# Pairing a nanobody loop with a strand of HypA

A lone arginine stood out in a largely hydrophobic site on the hydrogenase maturation factor HypA, projecting from a helix beside a β-strand. All structures and binding outcomes described here were computed rather than measured.

Target sequence: MHEATIAQSILNIVTDRLKSVGVAACALSVEIVLGEFRNVDPESLSFAFDSMKDFCPATSNCRLDINVINASALCSENAHNYRPVAELAYRCPACDGGIAKMVHGEELDVVNLIIEVADEEKKHARIAG

Starting nanobody: QVQLQESGGGLVQAGGSLRLSCAASGSVDSLDEMGWYRQAPGKEREQVAGIRSDGSTDYADSVKGRFTISRDNDTVYLQMNSLKPEDTAVYYCAAEVILYTRIPIRIIYWGQGTQVTVSS

Predicted structure:
Amino acid sequence: MHEATIAQSILNIVTDRLKSVGVAACALSVEIVLGEFRNVDPESLSFAFDSMKDFCPATSNCRLDINVINASALCSENAHNYRPVAELAYRCPACDGGIAKMVHGEELDVVNLIIEVADEEKKHARIAG
Amino acid sequence: QVQLQESGGGLVQAGGSLRLSCAASGSVDSLDEMGWYRQAPGKEREQVAGIRSDGSTDYADSVKGRFTISRDNDTVYLQMNSLKPEDTAVYYCAAEVILYTRIPIRIIYWGQGTQVTVSS
């Protein structure tokens, strides 16, 4: 899976939510939560998003905010909650157990959207009225 | 749908004062925050002052001590004292609504803007 496909999916969510608001609006920013184990490079995702957002005028000025979060897992021996890291072969530092369950680290979710009503439409509406 | 009506801008000498006002109408029950932004030519729009529904306020460092934001129901005011030429900008009223859906949506409504020009 590559970052351009993910960027398009984020833009689709944004445009769908703009339509559901029912006014002529533009997205200012969209925030995602990205787990560190999701195999997505934040810089590449941002680049793809910035390259693709101009296809729709309502998203052309939208900023993508990526909140990368640490992985956490429950260990197989004692269910300790720990951050699996390569330096410890992804094992629990307290008991040397492996991963029984990932709690965090695989997220790829849109969690916040900020939109605005375009200034020029409000100016024209006030002048016309 | 929220409509904003701004007034109070104009031309003033350095050291002078202006008072901006902005009345919100329409679907105002959901308003969370109101405030003022400004945009000088060739620059990005910046927040000047904000006031939340609980009465708490924020100010840009460049205006602290000179500008005062206040709110009376759905009308917000910006008292601007000791004006400087660098305060010259279009000032925009803003009102923010939060829709609590599966993905929270913050909607920012903008006024048409009012020109403030501070001459030397």
């Amino acid at each position: 899976m590559h970052e351009a496909t993910i960027a398009q999916s984020i833009l689709n969510i944004v445009t769908d939510r703009l339509k559901s608001v029912g006014v002529a609006a533009c997205a200012l920013s969209v925030e995602i939560v990205l787990g560190e184990f999701r195999n997505v490079d934040p810089e590449s995702l941002s680049f793809a998003f910035d390259s693709m957002k101009d296809f729709c005028p309502a998203t052309s000025n939208c900023r993508l905010d990526i909140n990368v979060i640490n992985a956490s897992a429950l260990c197989s021996e004692n269910a300790h909650n720990y951050r699996p890291v390569a330096e410890l072969a992804y094992r629990c530092p307290a008991c040397d157990g492996g991963i029984a369950k990932m709690v965090h680290g695989e997220e790829l979710d849109v969690v916040n959207l900020i939109i605005e009503v375009a200034d020029e439409e409000k100016k024209h509406a006030r002048i016309a009225g | 749908q929220v409509q904003l009506q701004e007034s109070g801008g104009g031309l003033v000498q350095a050291g002078g004062s202006l008072r901006l006002s902005c009345a919100a109408s329409g679907s105002v029950d959901s308003l969370d925050e109101m405030g003022w932004y400004r945009q000088a030519p060739g620059k990005e729009r910046e927040q000047v002052a904000g006031i939340r529904s609980d009465g708490s306020t924020d100010y840009a460092d460049s205006v602290k001590g000179r500008f005062t934001i206040s709110r009376d129901n759905d009308t917000v005011y910006l008292q601007m004292n000791s004006l400087k030429p660098e305060d010259t900008a279009v000032y925009y009223c803003a009102a923010e609504v939060i829709l609590y859906t599966r993905i929270p949506i913050r909607i920012i409504y903008w006024g048409q803007g009012t020109q403030v020009t501070v001459s030397s």

The nanobody's CDR3 loop lay along that strand, with Pro104, Arg106 and Ile108 making backbone hydrogen bonds to target Leu113, Ile115 and Val117. Between them, binder Ile105 and Ile107 reached the target's helix at Arg17 and Val21. Each round changed the parent, meaning the best nanobody so far.

## 1. Arg106→Tyr/Ile108→Ser

When the binder took on Arg106→Tyr/Ile108→Ser, its predicted engagement was greatly impaired. The original residues had paired with the strand and rested against target Ile114 and Glu116, whereas the variant could not be placed reliably. Small, polar serine may have removed useful packing, but neither change was tested alone.

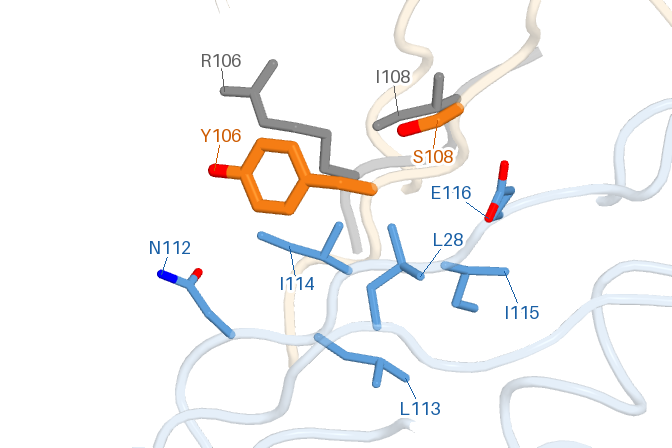
Arg106→Tyr/Ile108→Ser near target Leu28, Ile114 and Glu116, with old side chains gray, new ones orange and target residues blue. Each close-up shows one of several predicted models, with close polar atoms joined by dashes; some don't hold up in repeat predictions, and the text doesn't count them.

## 2. Arg106→Thr/Ile107→Tyr

Judged against the parent, the Arg106→Thr/Ile107→Tyr variant's modelled hold was neither firmer nor looser. Threonine kept arginine's backbone bonds and its contact with target Ile114, while tyrosine added target Val117 to the contacts with Val21 and Ile115. Both positions apparently allowed some variety, but the parent stayed.

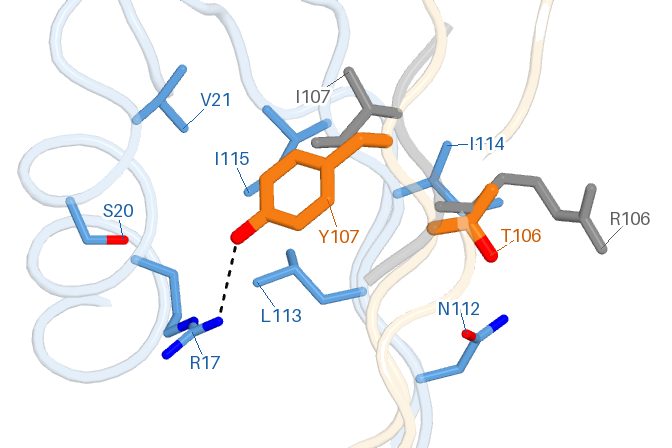
Arg106→Thr/Ile107→Tyr beside target Val21, Ile114 and Ile115.

## 3. Pro104→Tyr/Arg106→Val

Here Pro104→Tyr/Arg106→Val sharply lowered predicted binding. In the parent these positions bonded to target Leu113 and Ile115; the variant had no dependable binding arrangement. Both new residues generally suit strands, and the cause remained unclear.

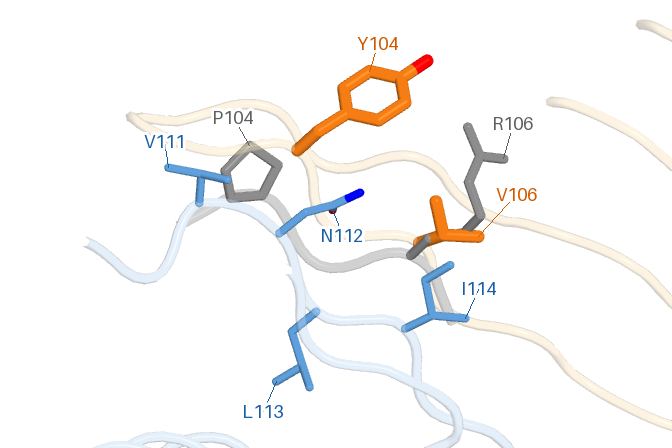
Pro104→Tyr/Arg106→Val laid onto the parent's pose, near target Val111 through Ile114.

## 4. Ile103→Leu

With Ile103→Leu, the binder's engagement was expected to be impaired. Leucine touched target Val110, Val111 and Asn112 just as isoleucine had, so the contacts did not explain the loss. Isoleucine branches at its β-carbon, which may have better supported an extended backbone.

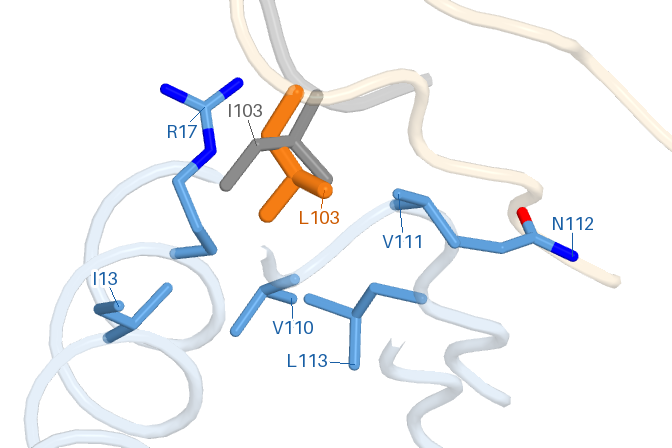
Ile103→Leu beside target Val110, Val111 and Asn112.

## 5. Ile108→Val

Compared with the parent, the Ile108→Val variant's computed hold was about as firm, and the change was not kept. Valine retained the backbone bonds and the packing against target Glu116, and also touched target Leu28. A smaller branched hydrocarbon seemed sufficient here.

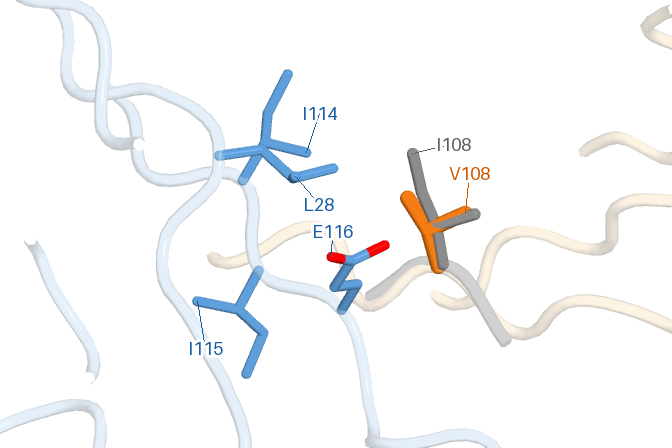
Ile108→Val near target Leu28 and Glu116.

## 6. Arg106→Lys

Here Arg106→Lys raised predicted binding and gave a new parent. Like arginine, lysine bonded through its backbone to target Leu113 and Ile115 and lay against Ile114. The contacts did not distinguish them, though lysine's slimmer tip may have been easier to accommodate while keeping the positive charge.

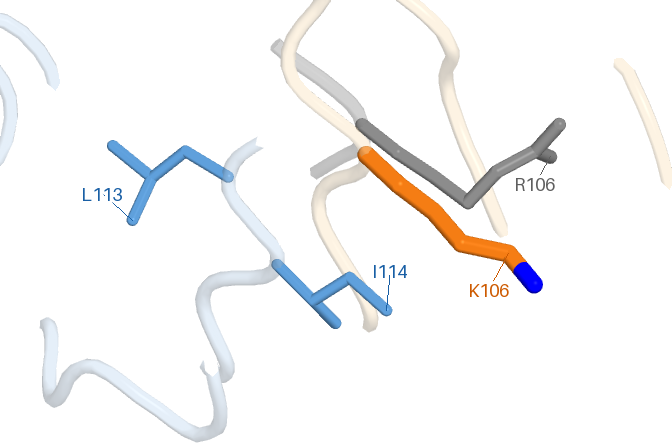
Arg106→Lys beside target Leu113 and Ile114.

## 7. Arg52→Thr/Pro104→Ile

When the binder took on Arg52→Thr/Pro104→Ile, its modelled engagement was enhanced, and both changes were carried forward. Position 52, in CDR2, had no lasting target contact either way. Ile104 kept proline's backbone bond to target Leu113 and added one to Val111, although binder Ile103 stopped touching that valine.

Proline lacks a backbone NH, so replacing it supplied a hydrogen-bond donor. Longer strand pairing plausibly contributed, but the changes were not separated, and removing proline had not been enough in round 3.

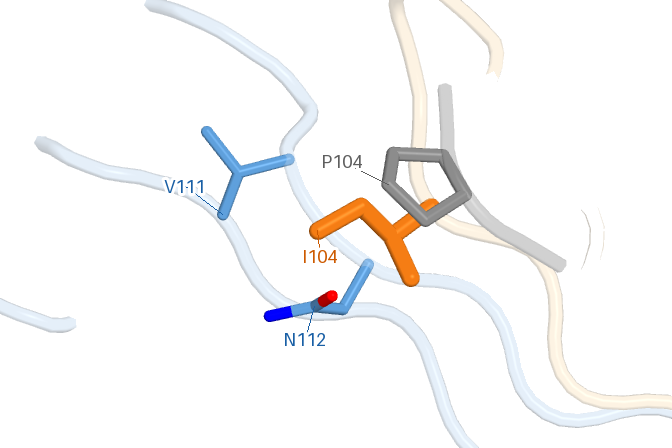
Pro104→Ile beside target Val111 and Asn112.

## 8. Ile103→Glu/Lys106→Arg

Judged against the parent, the Ile103→Glu/Lys106→Arg variant's predicted hold was far looser. Isoleucine had touched target Val110 and Asn112; glutamate touched Val110 and Val111 and formed a salt bridge with target Arg17. Position 106 kept its contacts, and binder Gln112 gained packing against target Asp119. Stripping water from a charge beside hydrophobic residues may have cost more than the bridge repaid, and reversing round 6 probably added to the loss.

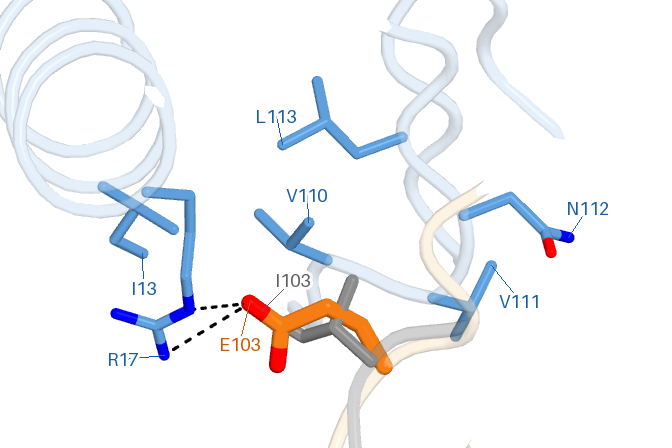
Ile103→Glu near target Arg17, Val110 and Val111.

## 9. Ser30→Ala/Ile103→Glu

Here Ser30→Ala/Ile103→Glu lowered computed binding. Neither residue at CDR1 position 30 engaged the target consistently. Glutamate again bridged to target Arg17 and exchanged target Asn112 for Val111. With binder Lys106 retained, the drop was smaller than in round 8, consistent with both of that round's changes having a cost.

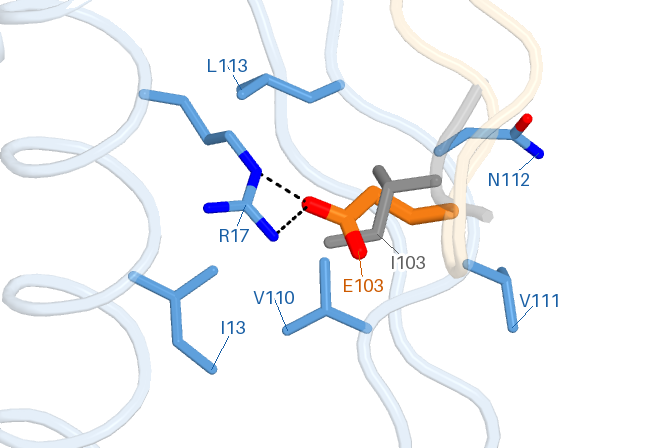
Ile103→Glu with target Ile13, Arg17 and Val110.

## 10. Thr57→Ile/Ile103→Glu

With Thr57→Ile/Ile103→Glu, engagement was predicted to be impaired. CDR2 position 57 made no persistent contact before or after. Glutamate again touched target Val110 and Val111, and both packed against and bridged to Arg17. Three losses with different companion changes implicated glutamate, suggesting that a salt bridge was a poor trade for isoleucine here.

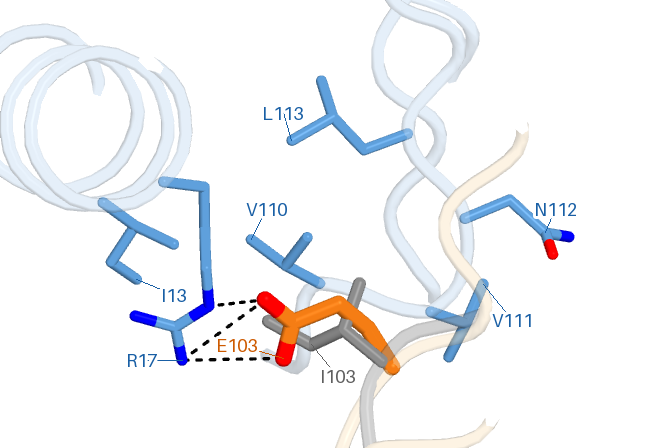
Ile103→Glu beside target Arg17, Val111 and Leu113.

## 11. Tyr109→Val

Relative to the parent, the Tyr109→Val variant's modelled hold was much looser. Tyrosine had rested against target Val117, whereas valine only grazed it, and the nanobody shifted on the target. The ring probably provided reach and surface that a short side chain could not.

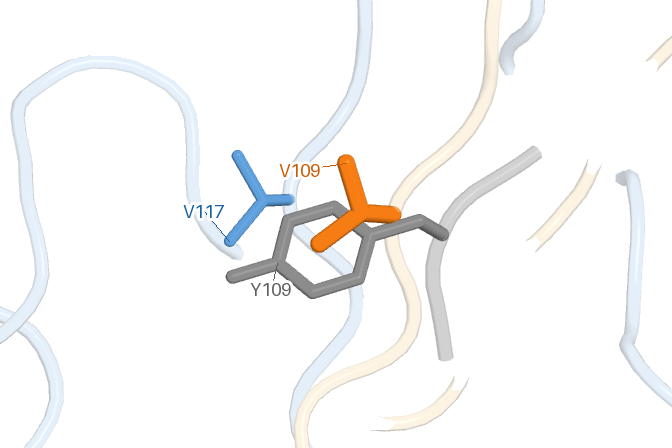
Tyr109→Val beside target Val117.

## 12. Asp58→Lys/Glu96→Ile

Here Asp58→Lys/Glu96→Ile raised predicted binding, and the variant became the parent. Neither CDR2 position 58 nor CDR3 position 96 held a stable target contact before or after, so direct interactions did not explain the gain. Losing two negative charges and adding a positive one might have improved overall electrostatics, or the loop might have been better supported.

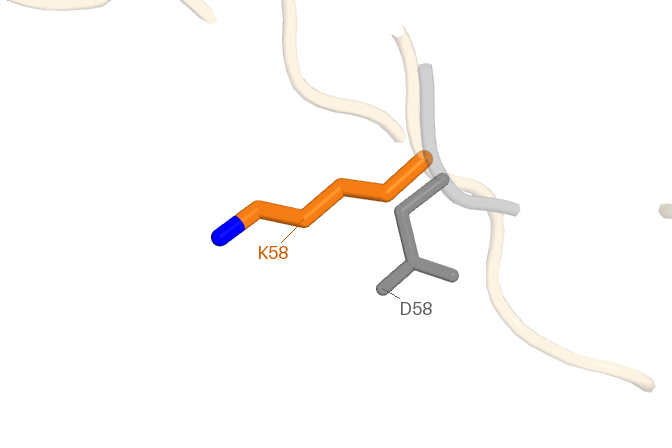
Asp58→Lys, with no target residue near enough to draw.

## 13. Ile108→Thr

When the binder took on Ile108→Thr, its computed engagement was severely impaired. The backbone bonds survived, but packing against target Glu116 disappeared. Binder Lys106 also lost contact with target Ile114, while binder Ile107 gained one with target Ile115. Threonine is shaped much like the valine tolerated in round 5, so its polar hydroxyl was the likely problem.

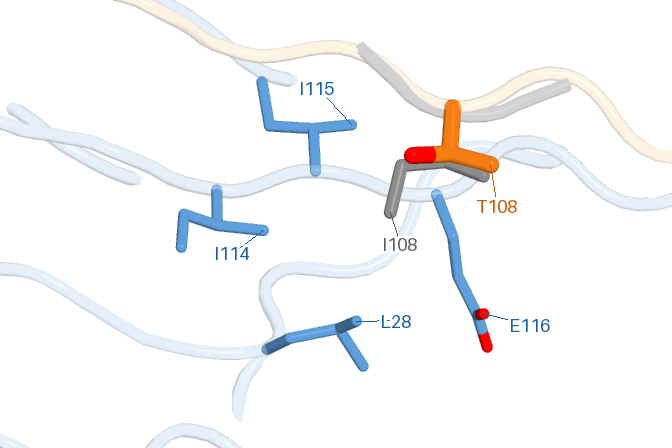
Ile108→Thr near target Leu28, Ile114 and Glu116.

## 14. Ile103→Val/Ile107→Pro

Judged against the parent, the Ile103→Val/Ile107→Pro variant's predicted hold was far looser. Ile103 had touched target Val110 and Asn112, and Ile107 target Val21, but the variant's placement was uncertain. Proline could have distorted the middle of the paired strand, although shortening residue 103 may also have mattered.

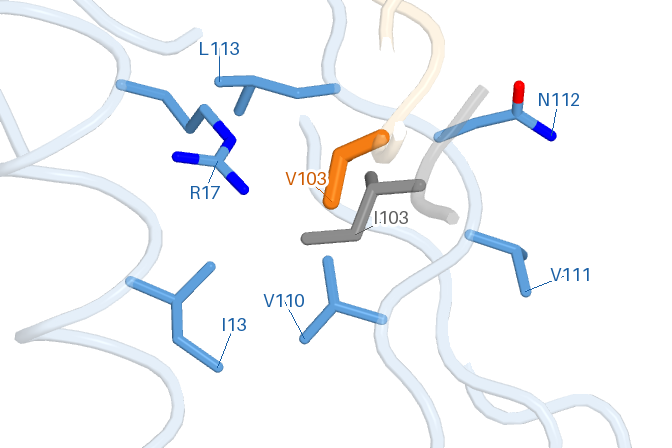
Ile103→Val near target Val110 and Asn112.

## 15. Val28→Thr

Here Val28→Thr kept modelled binding about steady, and the parent stayed. This CDR1 position had no regular target contact in either form. Binder Lys106 again lost its packing against target Ile114, suggesting that this loss alone had not caused the drop in round 13.

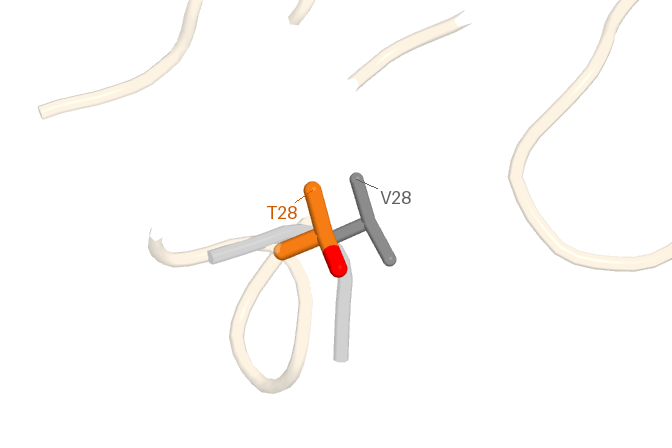
Val28→Thr, with no target residue close enough to show.

## 16. Ile103→Leu/Ile105→Trp

With Ile103→Leu/Ile105→Trp, engagement was expected to be greatly impaired. Ile103 had lain against target Val110 and Asn112, and Ile105 against target Arg17 and Ile115; no trustworthy complex emerged for the variant. Leucine had already been unfavorable alone, and tryptophan may have been too bulky for the space between helix and strand.

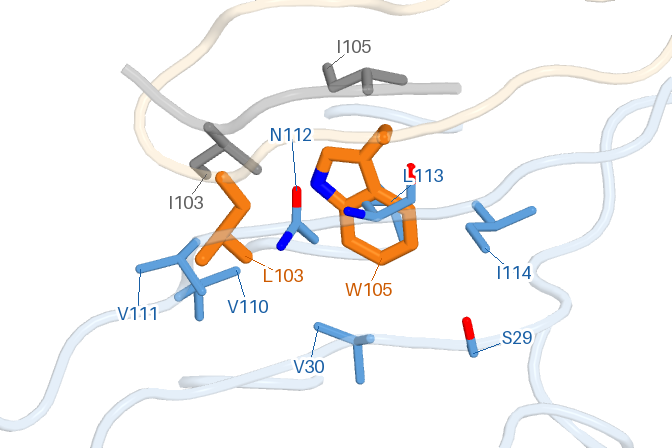
Ile103→Leu/Ile105→Trp laid onto the parent's pose, near target Val110 through Ile114.

## The resulting design

The best design came from round 12: QVQLQESGGGLVQAGGSLRLSCAASGSVDSLDEMGWYRQAPGKEREQVAGITSDGSTKYADSVKGRFTISRDNDTVYLQMNSLKPEDTAVYYCAAIVILYTRIIIKIIYWGQGTQVTVSS

It carried Arg52→Thr/Asp58→Lys/Glu96→Ile/Pro104→Ile/Arg106→Lys and was predicted to bind far better than the starting nanobody, with moderate confidence in the modelled interface.

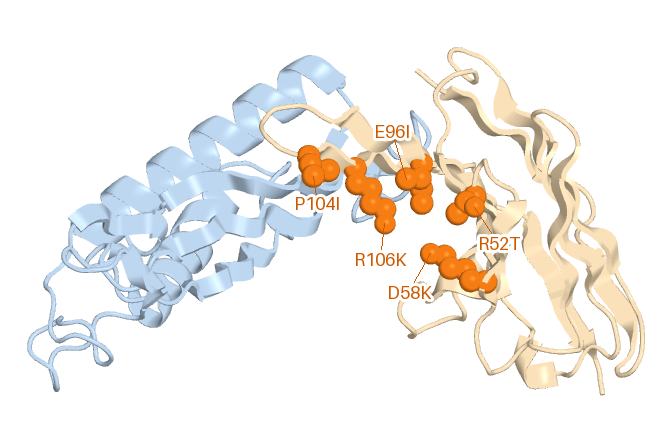
The whole final complex, with the target pale blue, the binder pale orange and side chains that differ from the start as orange spheres.

## What the target wanted

The predictions favored an extended CDR3, with binder positions 104, 106 and 108 and framework Trp110 pairing their backbones with target Val111, Leu113, Ile115 and Val117. Framework Gln1 and Gln112 added hydrogen bonds to target Val21 and Asp119.

The favored binder side chains were mostly hydrophobic: isoleucine at 103 and 105, isoleucine or valine at 108, and tyrosine at 109. Lysine was preferred to arginine at 106, and 107 accepted isoleucine or, alongside Thr106, tyrosine. Ile104 and the changes at 52, 58 and 96 were supported only as members of pairs.

The predictions disfavored leucine at 103, a polar residue at 108 and a short one at 109. On the less direct evidence of paired changes, they also argued against great bulk at 105, proline at 107, and glutamate at 103, even when it formed a salt bridge with the target's Arg17.